# Designing a minibinder for human Mucin-6

Our target is human Mucin-6 (MUC6): GHCSLEGGSFVTTFDARPYRFHGTCTYILLQSPQLPEDGALMAVYDKSGVSHSETSLVAVVYLSRQDKIVISQDEVVTNNGEAKWLPYKTRNITVFRQTSTHLQMATSFGLELVVQLRPIFQAYVTVGPQFRGQTRGLCGNFNGDTTDDFTTSMGIAEGTASLFVDSWRAGNCPAALERETDPCS

We start from this minibinder: SELRAIAKVLYFTAAVKLWEAERAFEAGNFEEAFEDAENAGKVIEQAIKLAEKAIKEGDTDPQTEELLKKAEKLAKWVERFIAKVAEEL

Predicted complex (target, then binder):
């Protein structure tokens, strides 16, 4: 299964459903019982420089009870708040520079993350077949059916990306203003 | 600056640790919630120190001031949450 996070806050789910959203928060990309130690993959979005309504990916976070690995658009890699030199290895996870423009996080549990650093910060999530039907979050549920990929954290299938994405916010977001500026107001 | 970049990552790390603490609290795991919240507090204070250092060393990017303001707000939230969890211990 493949999920992609591309420029302008474009997402393509494991079931190949594309969507775009505008948000300045941390979001849950992927939760699954197949990830050890209550693992989850998260994405951090912030405003892109020219337009207040445009947002882009600024960091990817893998977290579990053991690890809090952050990979930022500034090429900073940390675990539990401590900067790490690449290649960086734990028992189940290896983070390394794949090319001059790409970093990779490889795992023993069927999750692979490739991060493009340049020209645009983007992320590509690959999961093994054991994840089929067992994922939640912005990457969808990986059940082969795009009609329910917008399933919220409360288990409700929505017809719009915005309600779906908002349900997967994690924590207190820096930009509390979620309304677009209305020129008529 | 390099200091702003590290401070920003520490800010994200603290926010995630607080989110985990909130999840543990909702599940009734109050000792875990307390530990996670205290760790979030340590990380956010480090983020604040690095952002302040970046400004002192000449980082004039408005993003650095914005980061510092966000980090201070998060630190206050963490302090309040730690107090809330402590009542359950």
């Amino acid at each position: 299964g493949h999920c992609s996070l591309e420029g302008g806050s474009f997402v393509t789910t494991f079931d190949a459903r594309p969507y775009r959203f505008h948000g300045t928060c941390t979001y849950i990309l992927l939760q699954s019982p197949q990830l050890p130690e209550d693992g989850a993959l998260m994405a951090v979005y912030d405003k892109s420089g020219v337009s207040h309504s445009e947002t882009s990916l600024v960091a990817v976070v893998y977290l579990s009870r053991q690890d809090k690995i952050v990979i930022s658009q500034d090429e900073v890699v940390t675990n539990n708040g401590e900067a790490k030199w690449l290649p960086y290895k734990t028992r189940n996870i290896t983070v390394f520079r794949q090319t001059s423009t790409h970093l990779q996080m490889a795992t023993s549990f069927g999750l692979e993350l490739v991060v493009q650093l340049r020209p645009i910060f983007q992320a590509y999530v690959t999961v093994g077949p054991q994840f089929r039907g067992q994922t939640r979050g912005l990457c969808g549920n990986f059940n082969g059916d795009t009609t329910d990929d917008f399933t919220t954290s409360m288990g409700i299938a929505e017809g719009t990306a915005s309600l779906f994405v908002d349900s997967w916010r994690a924590g207190n977001c820096p930009a509390a203003l979620e309304r677009e500026t209305d020129p008529c107001s | 600056s390099e200091l702003r970049a590290i401070a920003k990552v520490l800010y994200f790390t603290a926010a995630v640790k607080l989110w985990e603490a909130e999840r543990a609290f909702e599940a009734g795991n109050f000792e875990e919630a307390f530990e996670d919240a205290e760790n979030a507090g340590k990380v956010i204070e480090q983020a604040i120190k690095l952002a302040e250092k970046a400004i002192k060393e000449g980082d004039t990017d408005p993003q650095t001031e914005e980061l510092l303001k966000k980090a201070e707000k998060l630190a206050k939230w963490v302090e309040r949450f730690i107090a809330k969890v402590a009542e359950e211990l």

The complexes we discuss are computer models, and every binding outcome is a prediction drawn from them rather than a measurement.

## The charged positions of helix 1

Our first candidate has tryptophan in place of the binder's Glu20, and predicted binding is far weaker. In the starting design, this glutamate rests against the target's Leu63 and Lys68 and forms a salt bridge with the lysine. With tryptophan, the binder cannot be placed reliably. A bulky, neutral ring probably both forfeits the charge pair and crowds the site. The starting sequence remains our working design.

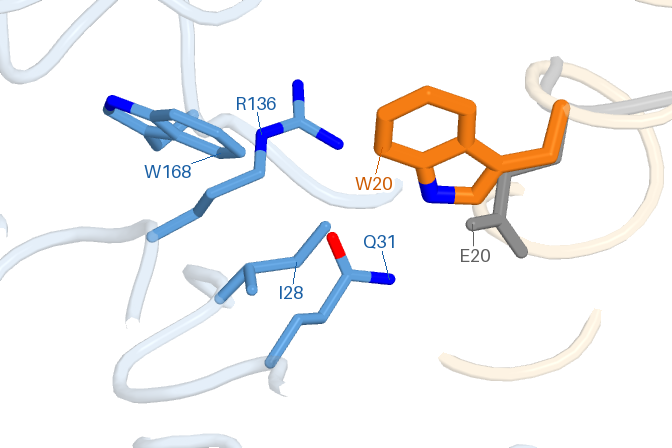
Tryptophan (orange) in place of Glu20 (gray), with the earlier binder overlaid on the candidate's pose and the target's Ile28, Gln31, Arg136 and Trp168 in blue. Throughout, dashed lines are the polar contacts of just the one model drawn; a bond that most other predictions lack is treated as absent in the text.

Next we put glutamine in place of Lys17, for a large predicted gain. The binder's lysine sits near the target's Lys68, one positive charge beside another. Glutamine, still long and polar but uncharged, lies against that same target residue, so relief of repulsion is the likely explanation. We carry Gln17 forward.

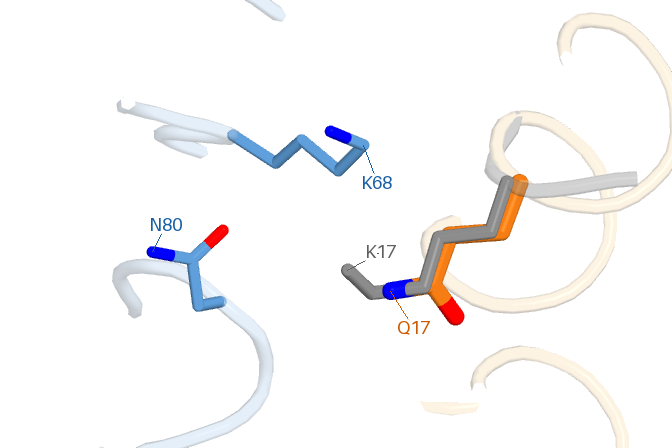
Glutamine in place of Lys17, with the target's Lys68 and Asn80.

## Along helix 1 and across to helix 2

Now take isoleucine in place of Trp19, together with lysine in place of Gln46. The predicted loss is large. The binder's Trp19 covers the target's Ile28, Met42 and Ala170, while Gln46, on helix 2, has no lasting contact. The candidate's position on the target is uncertain. Isoleucine may be too small for that hydrophobic patch, but we cannot separate the two mutations, and we keep neither.

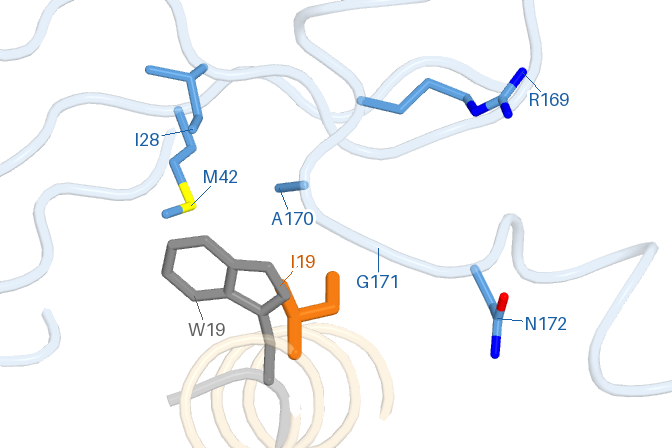
Isoleucine in place of Trp19, with target residues including Ile28, Met42 and Ala170.

What about tryptophan in place of Ala5, again with lysine in place of Gln46? Predicted binding is much weaker. The small alanine fits against the target's Asp74, where a large ring may simply lack room. However, there is no dependable complex to inspect, and Lys46 appears in both this loss and the last, so it could share the blame. The working design stays as it is.

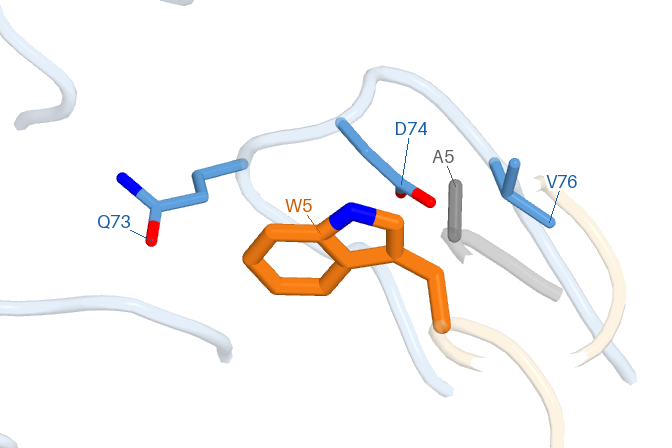
Tryptophan in place of Ala5, with the target's Gln73, Asp74 and Val76.

The next candidate combines tyrosine in place of Lys8 with valine in place of Trp19, and it brings a large predicted loss. In the working design, Lys8 forms a salt bridge with the target's Asp74, and Trp19 spans its hydrophobic patch. Tyrosine has no positive charge, and valine offers much less surface than tryptophan. Either could explain why no convincing binding arrangement emerges, and we leave both behind.

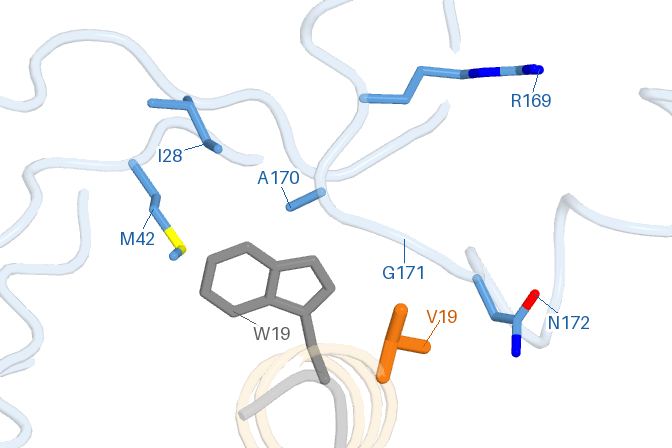
Valine in place of Trp19, with the target's Ile28, Met42 and Arg169 through Asn172.

We turn to tryptophan in place of Phe12, with arginine in place of Gln46. Here predicted binding is stronger. Trp12 meets the same target residues as the phenylalanine, Val44, Val58 and Ala59, and its broader ring may cover them more fully. Arg46 reaches from a previously unengaged position to hydrogen-bond with the backbone of the target's Gly81. Either or both could help, and both enter the working design.

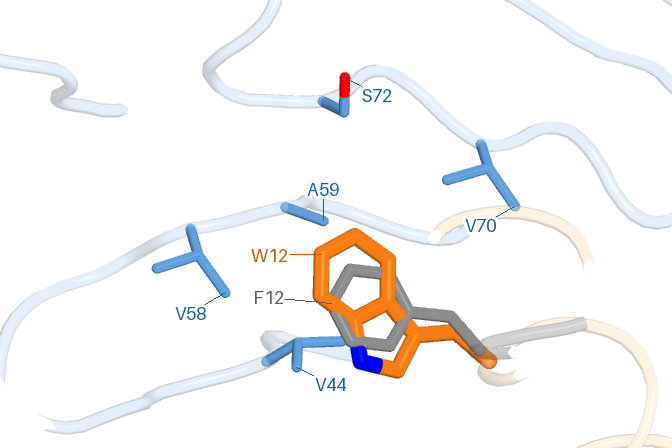
Tryptophan in place of Phe12, with target residues including Val44, Val58 and Ala59.

## The binder's tryptophans and Glu20

With serine in place of Glu20 and histidine in place of Trp77, predicted binding is far weaker. Serine loses the salt bridge to the target's Lys68 and only grazes Leu63. On helix 3, histidine gives up the tryptophan's contact with the target's Asn172. Elsewhere, the binder's Ile6, Tyr11 and Thr13 pick up contacts, but these apparently do not compensate. We set this pair aside.

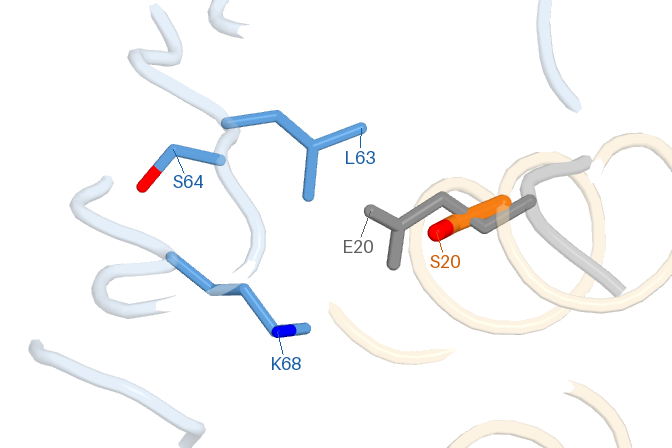
Serine in place of Glu20, with the target's Leu63, Ser64 and Lys68.

Suppose we pair histidine in place of Trp77 with valine in place of Trp19. We again see a large predicted loss. The candidate lacks both the ring beside the target's Asn172 and the ring over Ile28, Met42 and Ala170, and its model is too uncertain to show new contacts, so we drop it. Every candidate so far that shrinks Trp19 fares badly, which suggests that this ring matters, although a second mutation is always present.

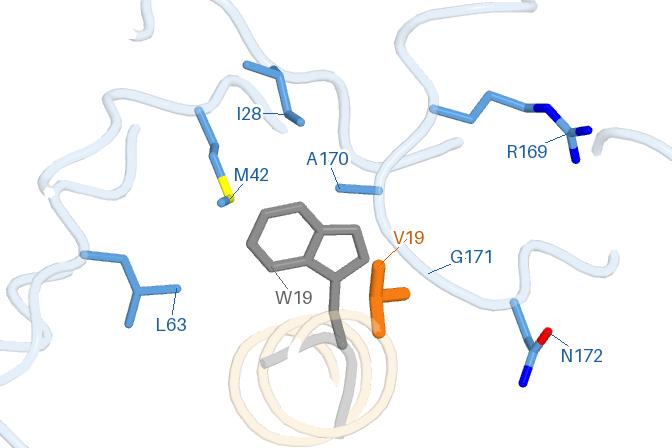
Valine in place of Trp19, with target residues including Ile28, Met42, Leu63 and Ala170.

Now consider glutamine in place of Glu20, with asparagine in place of Trp77. Predicted binding is weaker, and the working design stands. Glutamine still leans on the target's Leu63 but makes no salt bridge with Lys68, while Asn77 just brushes the target's Asn172 and Leu177. The loss is milder than with Ser20, as we might expect if both length and charge count at position 20, though the accompanying mutations differ too.

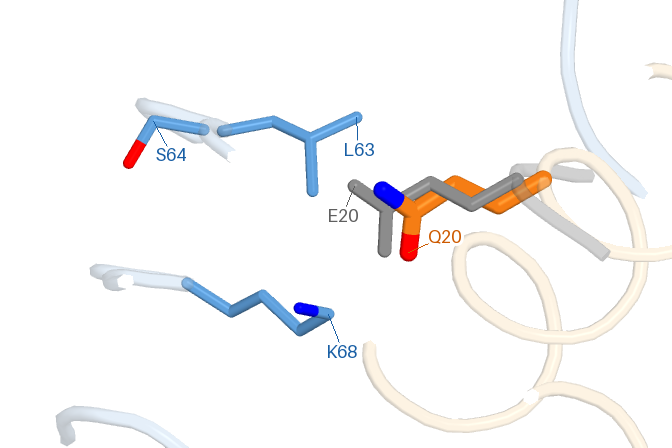
Glutamine in place of Glu20, with the target's Leu63, Ser64 and Lys68.

Our next pair is asparagine in place of Trp12 and glutamine in place of Arg46. Predicted binding falls sharply, and we keep neither. Gone are the ring over the target's Val44, Val58 and Ala59 and the arginine that reaches Gly81, and the binder has no trustworthy placement. Since earlier working designs tolerate Gln46, the likelier cause is a small polar side chain facing a hydrophobic surface at position 12.

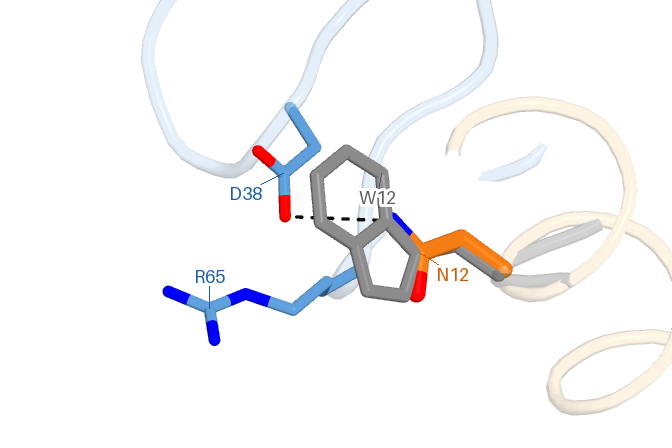
Asparagine in place of Trp12, with the earlier binder overlaid on the candidate's pose and the target's Asp38 and Arg65 drawn.

## Helices 2 and 3 against the target's loops and helix

Here we have histidine in place of Val43 and tyrosine in place of Trp77, and the result is a predicted gain. Val43 has no consistent partner, whereas His43 hydrogen-bonds to the backbone of the target's Asn80. Tyr77 trades the tryptophan's contact with Asn172 for the target's helical Leu177, Glu180 and Thr181, with a hydrogen bond to Glu180. Meanwhile, the binder's Tyr11 gains a hydrogen bond to Asn172, and its Gln17 loses touch with Lys68. We cannot divide the credit, and both mutations go forward.

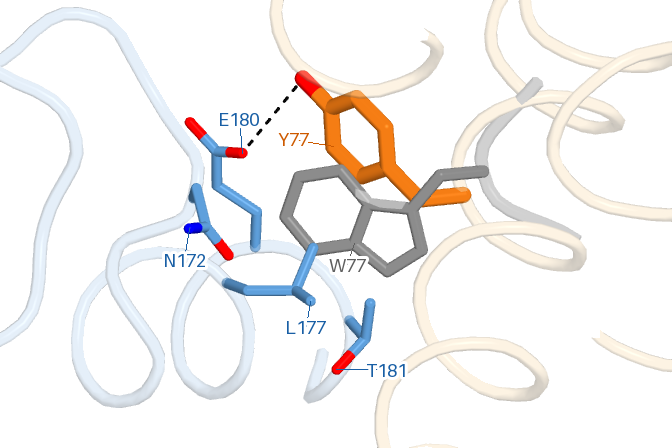
Tyrosine in place of Trp77, with the target's Asn172, Leu177, Glu180 and Thr181.

Then comes lysine in place of Tyr77, which leaves predicted binding essentially unchanged. Lysine gives up the contacts with the target's helix and only skims Asn172. The binder's Tyr11 also loses its hydrogen bond, while Gln17 and Glu20 settle against the target's Lys68. Perhaps these shifts cancel, or perhaps the previous gain owes more to His43. The working design keeps Tyr77.

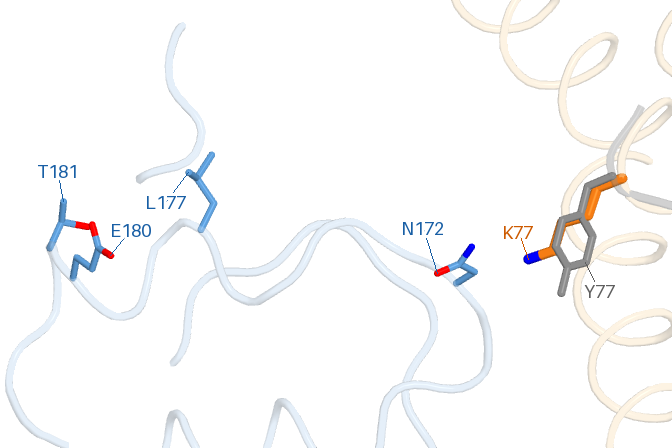
Lysine in place of Tyr77, with the target's Asn172, Leu177, Glu180 and Thr181.

## The middle of helix 1

With leucine in place of Val16, predicted binding is about level with the working design. Valine touches the target's Leu63, and the longer leucine also reaches Met42 and Lys68. The binder's Gln17, Lys70 and Lys73 gain contacts, while Tyr11 loses its hydrogen bond. The contacts alone do not explain why this wider footprint brings no predicted benefit. We stay with Val16.

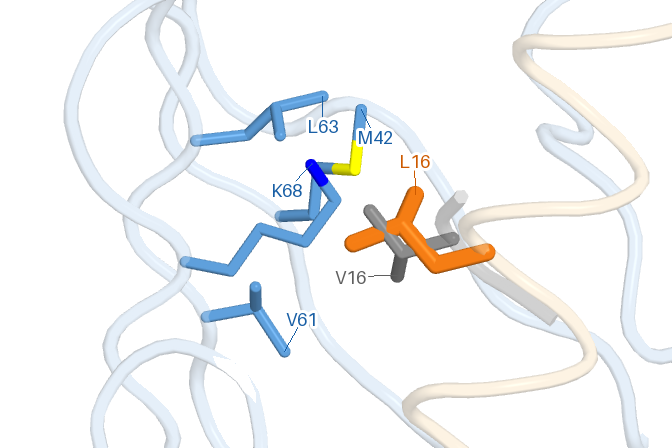
Leucine in place of Val16, with the target's Met42, Val61, Leu63 and Lys68.

Now we combine serine in place of Trp12 with tyrosine in place of Ala15, for a predicted loss. Serine scarcely reaches the target's Val44 and loses Val58 and Ala59. Where Ala15 touches only the target's Asn172, Tyr15 also meets Thr26, Ala170 and Gly171, and hydrogen-bonds to the backbone of Ala170 and Asn172. That may cushion the removal of Trp12, but we have not seen Tyr15 alone. Neither mutation is kept.

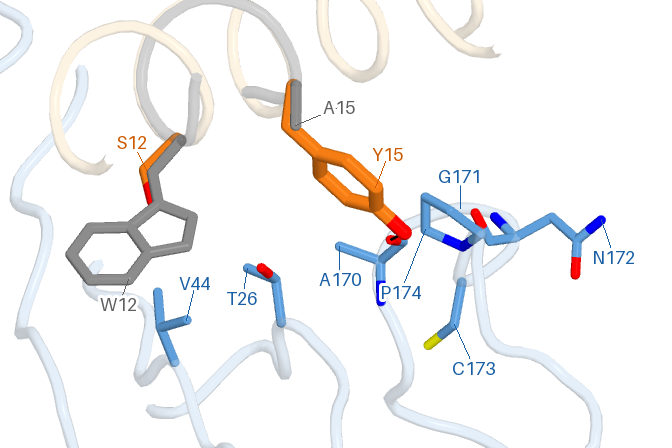
Tyrosine in place of Ala15 and serine in place of Trp12, with the target's Thr26, Val44 and Ala170 through Pro174.

## The whole interface

Our best design carries Trp12, Gln17, His43, Arg46 and Tyr77, and its predicted binding is far stronger than that of the start. Here is its sequence: SELRAIAKVLYWTAAVQLWEAERAFEAGNFEEAFEDAENAGKHIERAIKLAEKAIKEGDTDPQTEELLKKAEKLAKYVERFIAKVAEEL

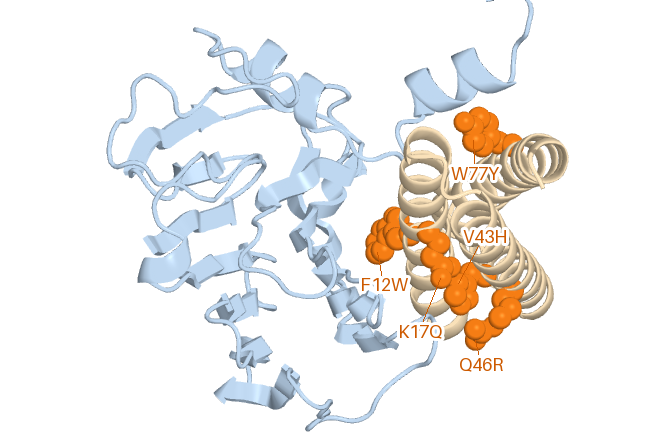
The final complex, with the target in pale blue, the binder in pale orange and the side chains that differ from the start as orange spheres.

So what does this target want from a binder? The predictions favor a hydrophobic face on helix 1, with large aromatic rings at position 12, over the target's Val44, Val58 and Ala59, and at position 19, over Ile28, Met42, Leu63 and Ala170. The binder's Val9 extends that face onto the target's Val70, Val76 and Thr78, and either valine or leucine serves at position 16.

Around that face, they favor matching charges: Lys8 opposite the target's Asp74, and Glu20 and a neutral Gln17 near the target's Lys68. On helix 2, the preferred design offers histidine at 43 and arginine at 46 as hydrogen-bond partners for the target's loop backbone, with Arg46 also forming a salt bridge to the target's Glu82. Helix 3 seems more forgiving, since tyrosine and lysine do about equally well at 77.

The predictions argue against a positive charge at 17 and tryptophan at 20. With less certainty, because those mutations come in pairs, they also discourage small side chains at 12 or 19, bulk at 5, and giving up the salt bridge at 8 or 20.